# Fitting a minibinder to a DUF5666 domain

How does a helical binder grip a surface that mixes charged side chains, polar loops and exposed hydrophobic groups? This site on a DUF5666 domain-containing protein from Nitrospirota poses that problem, because each polar group that gives up water needs a new partner.

Target sequence: MVRTKCGNISRMIMAGIILAGMSAAAYGGTVSAVQIAQRLDKTKHTTAEIKSFLKGLKGQQVQADGRVNDVRIGKKNAKVVVLVKVPERSQEFVVDVQMETNAAEKFRKDERVACTGEFVRHNNFTLNGVVIKGSCKK

Starting 88-residue minibinder: MTLAERLKTLGFSEAGNIFQWLVIDKLEDYGYSDDFLQEATDLVSEFFLQNFDKGRISAENIEEFARRKGANHIAEAVSRVVEEVLNQ

Predicted starting complex, target first:
Amino acid sequence: MVRTKCGNISRMIMAGIILAGMSAAAYGGTVSAVQIAQRLDKTKHTTAEIKSFLKGLKGQQVQADGRVNDVRIGKKNAKVVVLVKVPERSQEFVVDVQMETNAAEKFRKDERVACTGEFVRHNNFTLNGVVIKGSCKK
Amino acid sequence: MTLAERLKTLGFSEAGNIFQWLVIDKLEDYGYSDDFLQEATDLVSEFFLQNFDKGRISAENIEEFARRKGANHIAEAVSRVVEEVLNQ
């Protein structure tokens, strides 16, 4: 008998499986860096859940408010490194905001900024963070 | 002092972040796509996690690691950049 696994759950499964997964991924709007940090928390989410969330970030706009920690100048662009406080955590979440070099050079360490940009990639090492392409305002 | 020598003086977290930044930023400077850079980021992170404590951070070892993981399409480029970075 599979009624509890397929029957009962079919009324919940069809609604939950199809709508939740596709709706959240396709039409999420702007995602905050705080929300991203919370969804990447391995103490609360499985590896599979985290991978699924990261796939859904492709093409998404990210909003991040925080303090400038560094400005890294590359040959073709620059990154403003922004530290975002996450509620109930001592470790800050890192957002690298990729932009034109002349725009990045306007920022100084410890300035408070509000940044937005398109998700580029996840930095999954010890400083767990993301890279976005966008801009910041003082 | 080369980055290879500096990494030996640093803790795991600091060494890993510096290594990843330099490798990925240099790949980006060479014009690789964002998808390529994401794959390279994942590879470098996993490689460093598994090989730092063993003293095995080298271009030769990351190339072998990449091929073993089935990432043949990025292995040579990542290996070349790691060689450049470690010798700076």

The binder meets the target through helices 2 and 3, and all mutations are in the binder. Every structure and every change in binding described here is computed rather than measured.

## Trial 1: N17->E + Q20->L + W21->R

Problem: Assess whether these helix 2 mutations are likely to raise or lower affinity.

Solution: They are likely to raise it, and the variant becomes the running best. R21 stays against target R72, as tryptophan did, despite their like charges, and adds a salt bridge to target D96. L20 rests on target F125, which glutamine only grazed. E17 keeps touching target L127 but loses asparagine's hydrogen bond to target T126. No single mutation can take the credit.

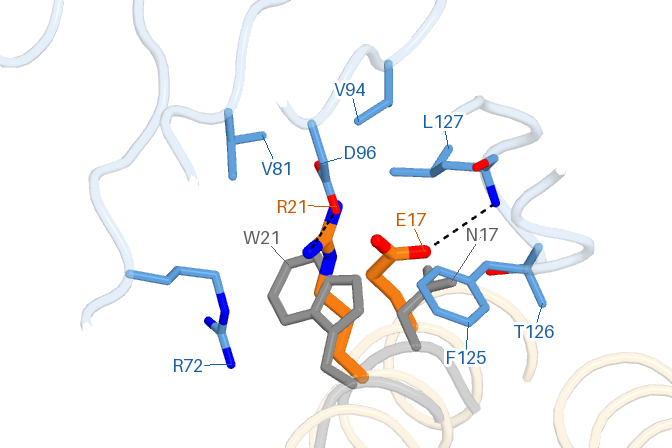
W21->R and N17->E, with old side chains gray, new ones orange, and target residues including R72, D96 and L127 blue. Each close-up shows one of several predicted models, with close polar atoms joined by dashes; the text counts only contacts that most of the models share.

## Trial 2: V82->A

Problem: Is the V82->A variant a stronger binder than the running best?

Solution: Yes, it is predicted to be stronger, and A82 is carried forward. Neither side chain at this helix 5 position steadily touches the target. Elsewhere, the backbone of binder E17 gains a hydrogen bond to target T126, and binder Q38 settles against target H122. The contacts do not explain how the mutation does this.

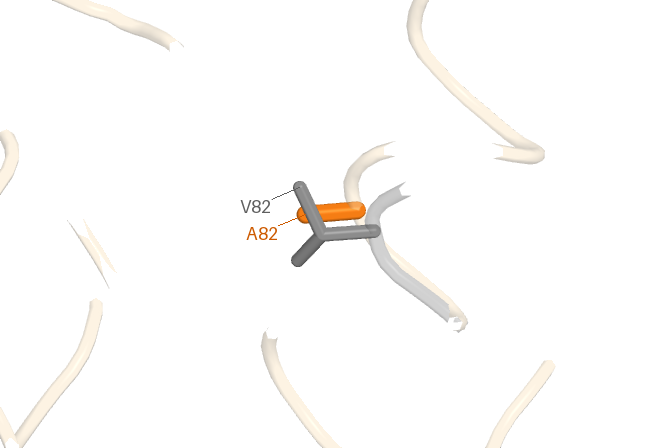
V82->A, with no target residue close enough to draw.

## Trial 3: F12->R + R21->K + L22->V

Problem: After these helix 2 mutations, does the binder hold the target more or less avidly?

Solution: Far less avidly, the prediction says. R12 loses phenylalanine's contact with target T126, and V22 gives up a faint touch on target R72. K21 remains beside that positive R72 but lacks the bridge to target D96, possibly leaving repulsion without compensation. The three effects cannot be separated.

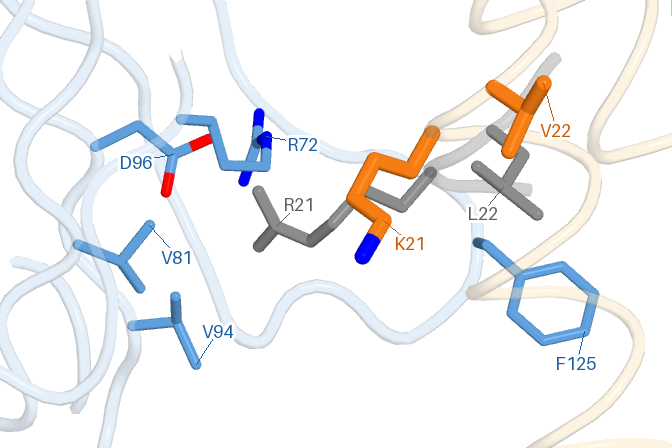
R21->K and L22->V near target R72, D96 and F125.

## Trial 4: E17->K + L37->I + F48->L

Problem: Would ordering this triple mutant give me a better binder than I have now?

Solution: No, a much worse one is expected. E17 lies against target F125 and L127 and hydrogen-bonds to their loop, whereas K17 only skims the area. On helix 3, L48 loses phenylalanine's contact with target T126, while I37 still meets target R121. A looser hold on the loop is a plausible cause.

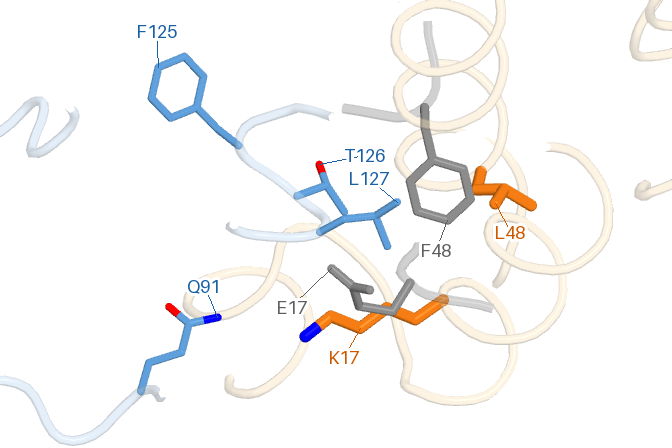
E17->K and F48->L near target Q91, F125, T126 and L127.

## Trial 5: E28->L

Problem: Is it correct to say that E28->L outperforms the running best?

Solution: No, it is predicted to underperform by a wide margin. From helix 2, E28 forms salt bridges with target K79 and R121. Leucine touches target N77 and Q98 instead, and this packing apparently cannot replace the charge pairing.

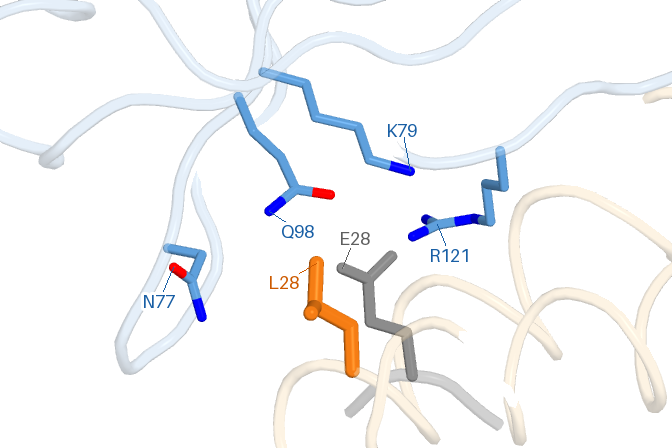
E28->L among target N77, K79, Q98 and R121.

## Trial 6: E17->V + D34->W + L37->A

Problem: Assess whether this combination is likely to gain or lose affinity.

Solution: It is likely to lose a great deal. In the running best, E17 holds the loop around target T126, D34 pairs with target R121, and L37 leans on that same arginine. The variant cannot be placed reliably on the target, so there are no new contacts to interpret.

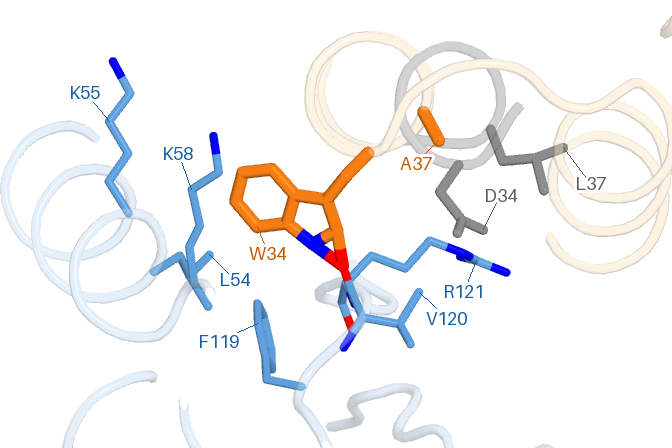
D34->W and L37->A, drawn with target residues including K58, V120 and R121.

## Trial 7: L20->A

Problem: Is the L20->A variant a stronger binder than the running best?

Solution: No, it is modelled as weaker. Alanine still touches target F125 from helix 2, but a methyl group probably covers less of the ring than leucine does. Binder Q38 and T41 also lose their packing against target H122 and N124, respectively.

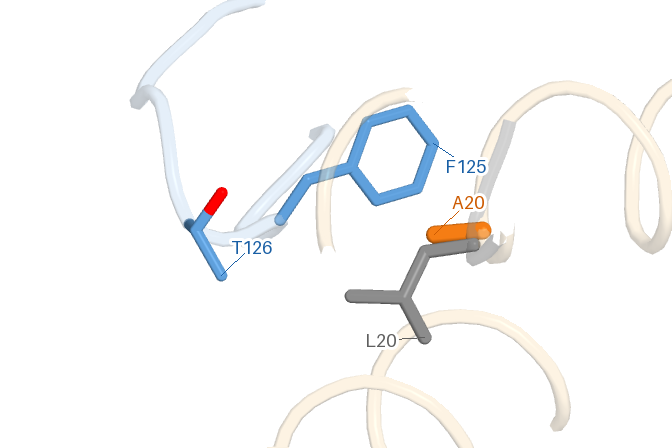
L20->A beside target F125 and T126.

## Trial 8: S45->M

Problem: After S45->M, does the binder hold the target more or less avidly?

Solution: More avidly, by prediction, and M45 joins the running best. Serine on helix 3 hydrogen-bonds to the backbone of target N124. Methionine trades that bond for contact across target N124, F125 and T126, while binder D42 gains a hydrogen bond to target N124. A long, flexible, nonpolar side chain seems to suit the contour of this loop.

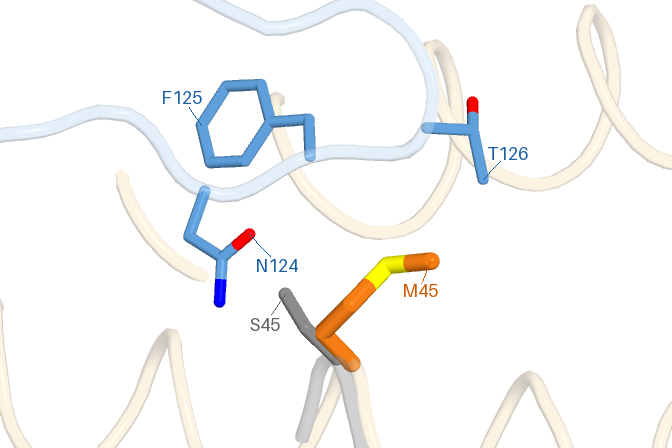
S45->M beside target N124, F125 and T126.

## Trial 9: D29->F

Problem: Would ordering D29->F give me a better binder than I have now?

Solution: No, the computed binding is far worse. Both side chains reach target K75 from helix 2, but only aspartate hydrogen-bonds to its backbone. That loop probably needs a polar partner, which a phenyl ring cannot supply.

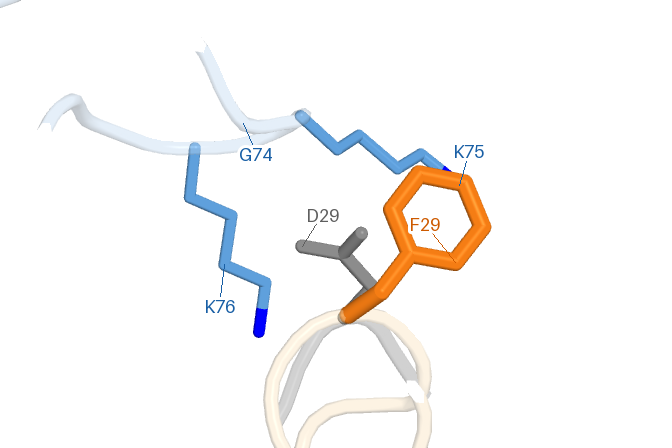
D29->F beside target G74, K75 and K76.

## Trial 10: F12->L

Problem: Is it correct to say that F12->L outperforms the running best?

Solution: No, its predicted binding falls far short. F12 on helix 2 rests against target T126, whereas leucine merely brushes target F125. The backbone hydrogen bonds from binder S13 and E17 to target T126 also vanish. Hydrophobicity alone appears insufficient, and the ring's shape may help seat the loop.

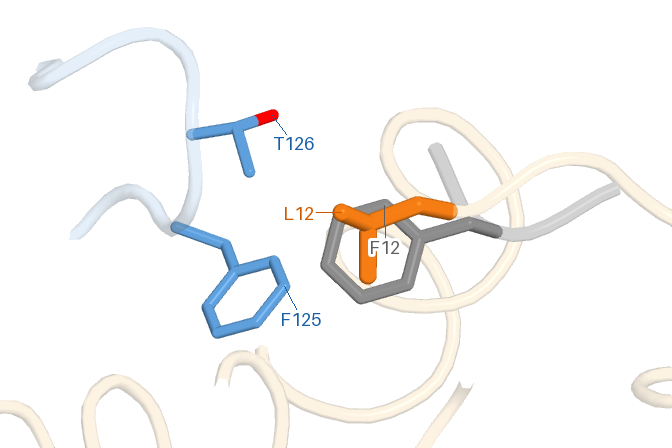
F12->L near target F125 and T126.

## Trial 11: R21->A

Problem: Assess whether R21->A is likely to gain or lose affinity.

Solution: A large loss is expected. Alanine removes a positive charge next to target R72, but also the salt bridge to target D96 and the contact with target F125. Binder S13 and E17 lose their backbone bonds to target T126 as well. Arginine's interactions seem to outweigh the nearby repulsion.

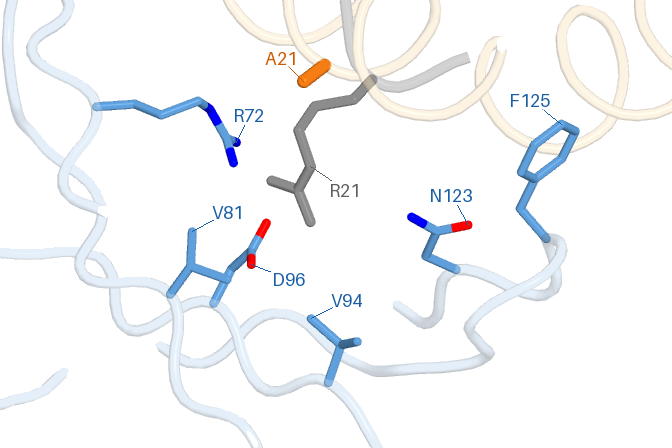
R21->A near target R72, D96 and F125.

## Trial 12: F12->K

Problem: Is the F12->K variant a stronger binder than the running best?

Solution: No, it is predicted to be much weaker. Lysine hardly reaches target F125, and target T126 loses its contacts with binder positions 12 and 48 and its bond to the backbone of binder E17. Like leucine, a flexible charged chain appears unable to stand in for the ring.

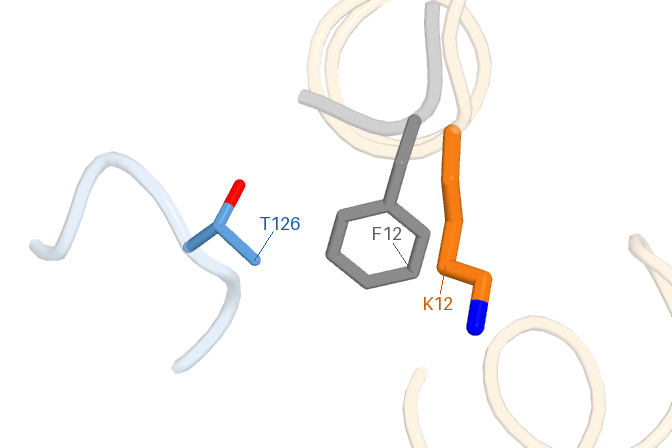
F12->K near target T126.

## Trial 13: D42->E

Problem: After D42->E, does the binder hold the target more or less avidly?

Solution: Less avidly, as modelled. D42 on helix 3 hydrogen-bonds to target N124, while glutamate finds no lasting partner on the target. Binder F48 also parts from target T126. Since the charge is unchanged, the extra methylene probably misplaces the carboxylate.

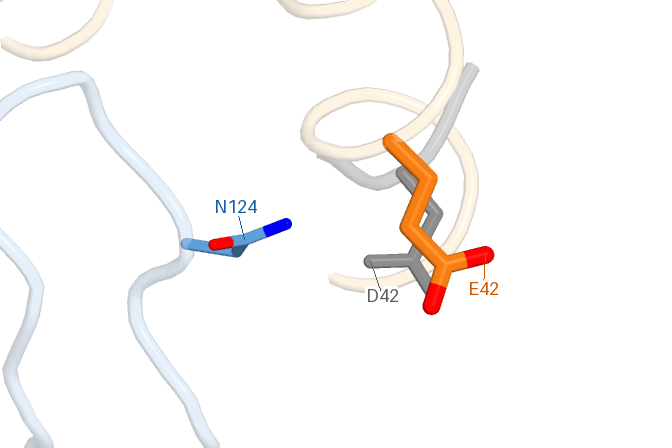
D42->E near target N124.

## Trial 14: D34->S

Problem: Would ordering D34->S give me a better binder than I have now?

Solution: No, a far worse one is predicted. D34 on helix 3 lies against target V120 and forms a salt bridge with target R121. Serine, shorter and neutral, scarcely meets either, and the bond from binder D42 to target N124 is lost too. Polarity without charge and reach seems inadequate here.

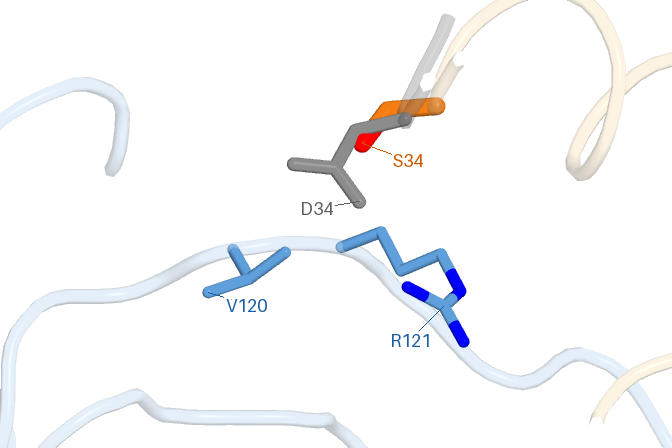
D34->S near target V120 and R121.

## Trial 15: F12->Y + R21->T + L37->I

Problem: Is it correct to say that this triple mutant outperforms the running best?

Solution: No, it is computed to underperform. Y12 retains an aromatic ring and touches target F125 and T126, and I37 still meets target R121. T21 contacts target R72 but lacks arginine's links to target D96 and F125. That loss may explain the decline, though tyrosine's own effect remains unknown.

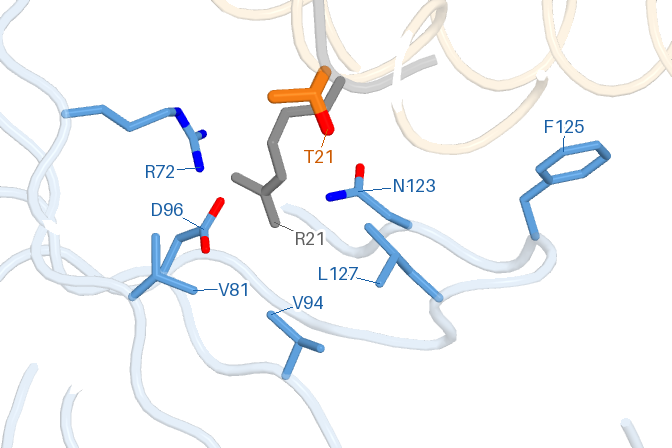
R21->T near target R72, D96 and F125.

## Trial 16: D34->F

Problem: Assess whether D34->F is likely to gain or lose affinity.

Solution: It is expected to lose heavily. Phenylalanine removes the carboxylate that pairs with target R121, and no trustworthy bound arrangement emerges. New contacts are unknown, but poor results with both small and bulky neutral replacements suggest that the charge matters.

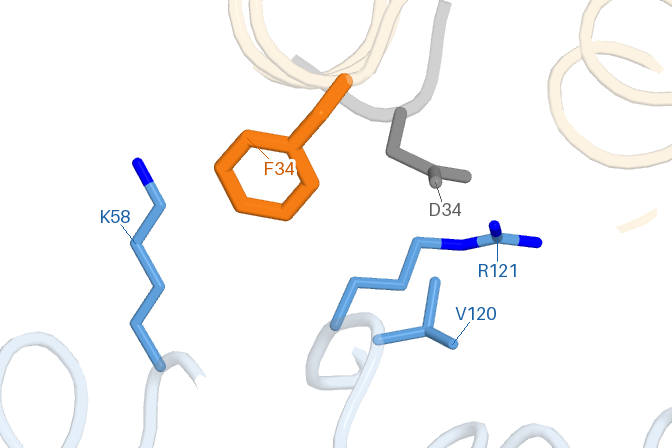
D34->F, drawn with target K58, V120 and R121.

## What this target wants from a binder

The overall best design carries N17->E + Q20->L + W21->R + S45->M + V82->A. It is predicted to bind far better than the start, with a confidently modelled interface.

Final sequence: MTLAERLKTLGFSEAGEIFLRLVIDKLEDYGYSDDFLQEATDLVMEFFLQNFDKGRISAENIEEFARRKGANHIAEAVSRVAEEVLNQ

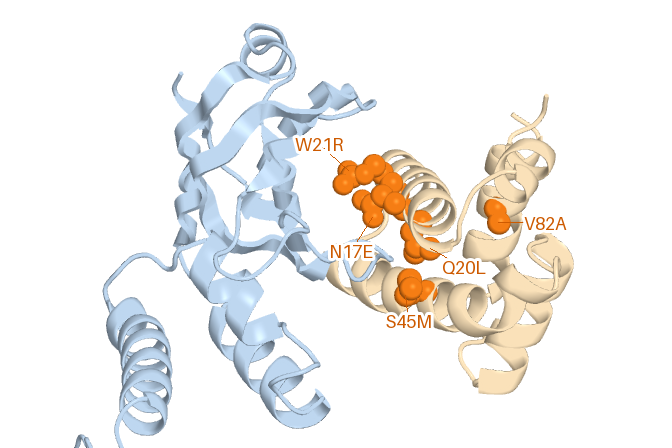
The whole final complex, with the target pale blue, the binder pale orange and side chains that differ from the start as orange spheres.

The predictions favor acidic side chains facing the target's basic ones: binder E28 with target K79 and R121, and binder D34 with target R121. Binder D25 likewise pairs with target R72 and K79, though no trial tests it. At binder position 21 they favor arginine, the only residue tried there that bridges to target D96.

Around target F125 and T126, they favor substantial nonpolar side chains from the binder: phenylalanine at 12, leucine at 20 and methionine at 45. Binder E17 and F48 also hold this loop, but are changed only in combinations. Aspartates at binder positions 29 and 42 supply hydrogen bonds to the backbone of target K75 and to target N124, respectively.

The predictions argue against neutral replacements at binder positions 28, 29 and 34, removing the ring at 12, shortening 20 or 21, and lengthening 42. Even a mutation that preserves charge or hydrophobicity can cost predicted affinity when its shape no longer fits.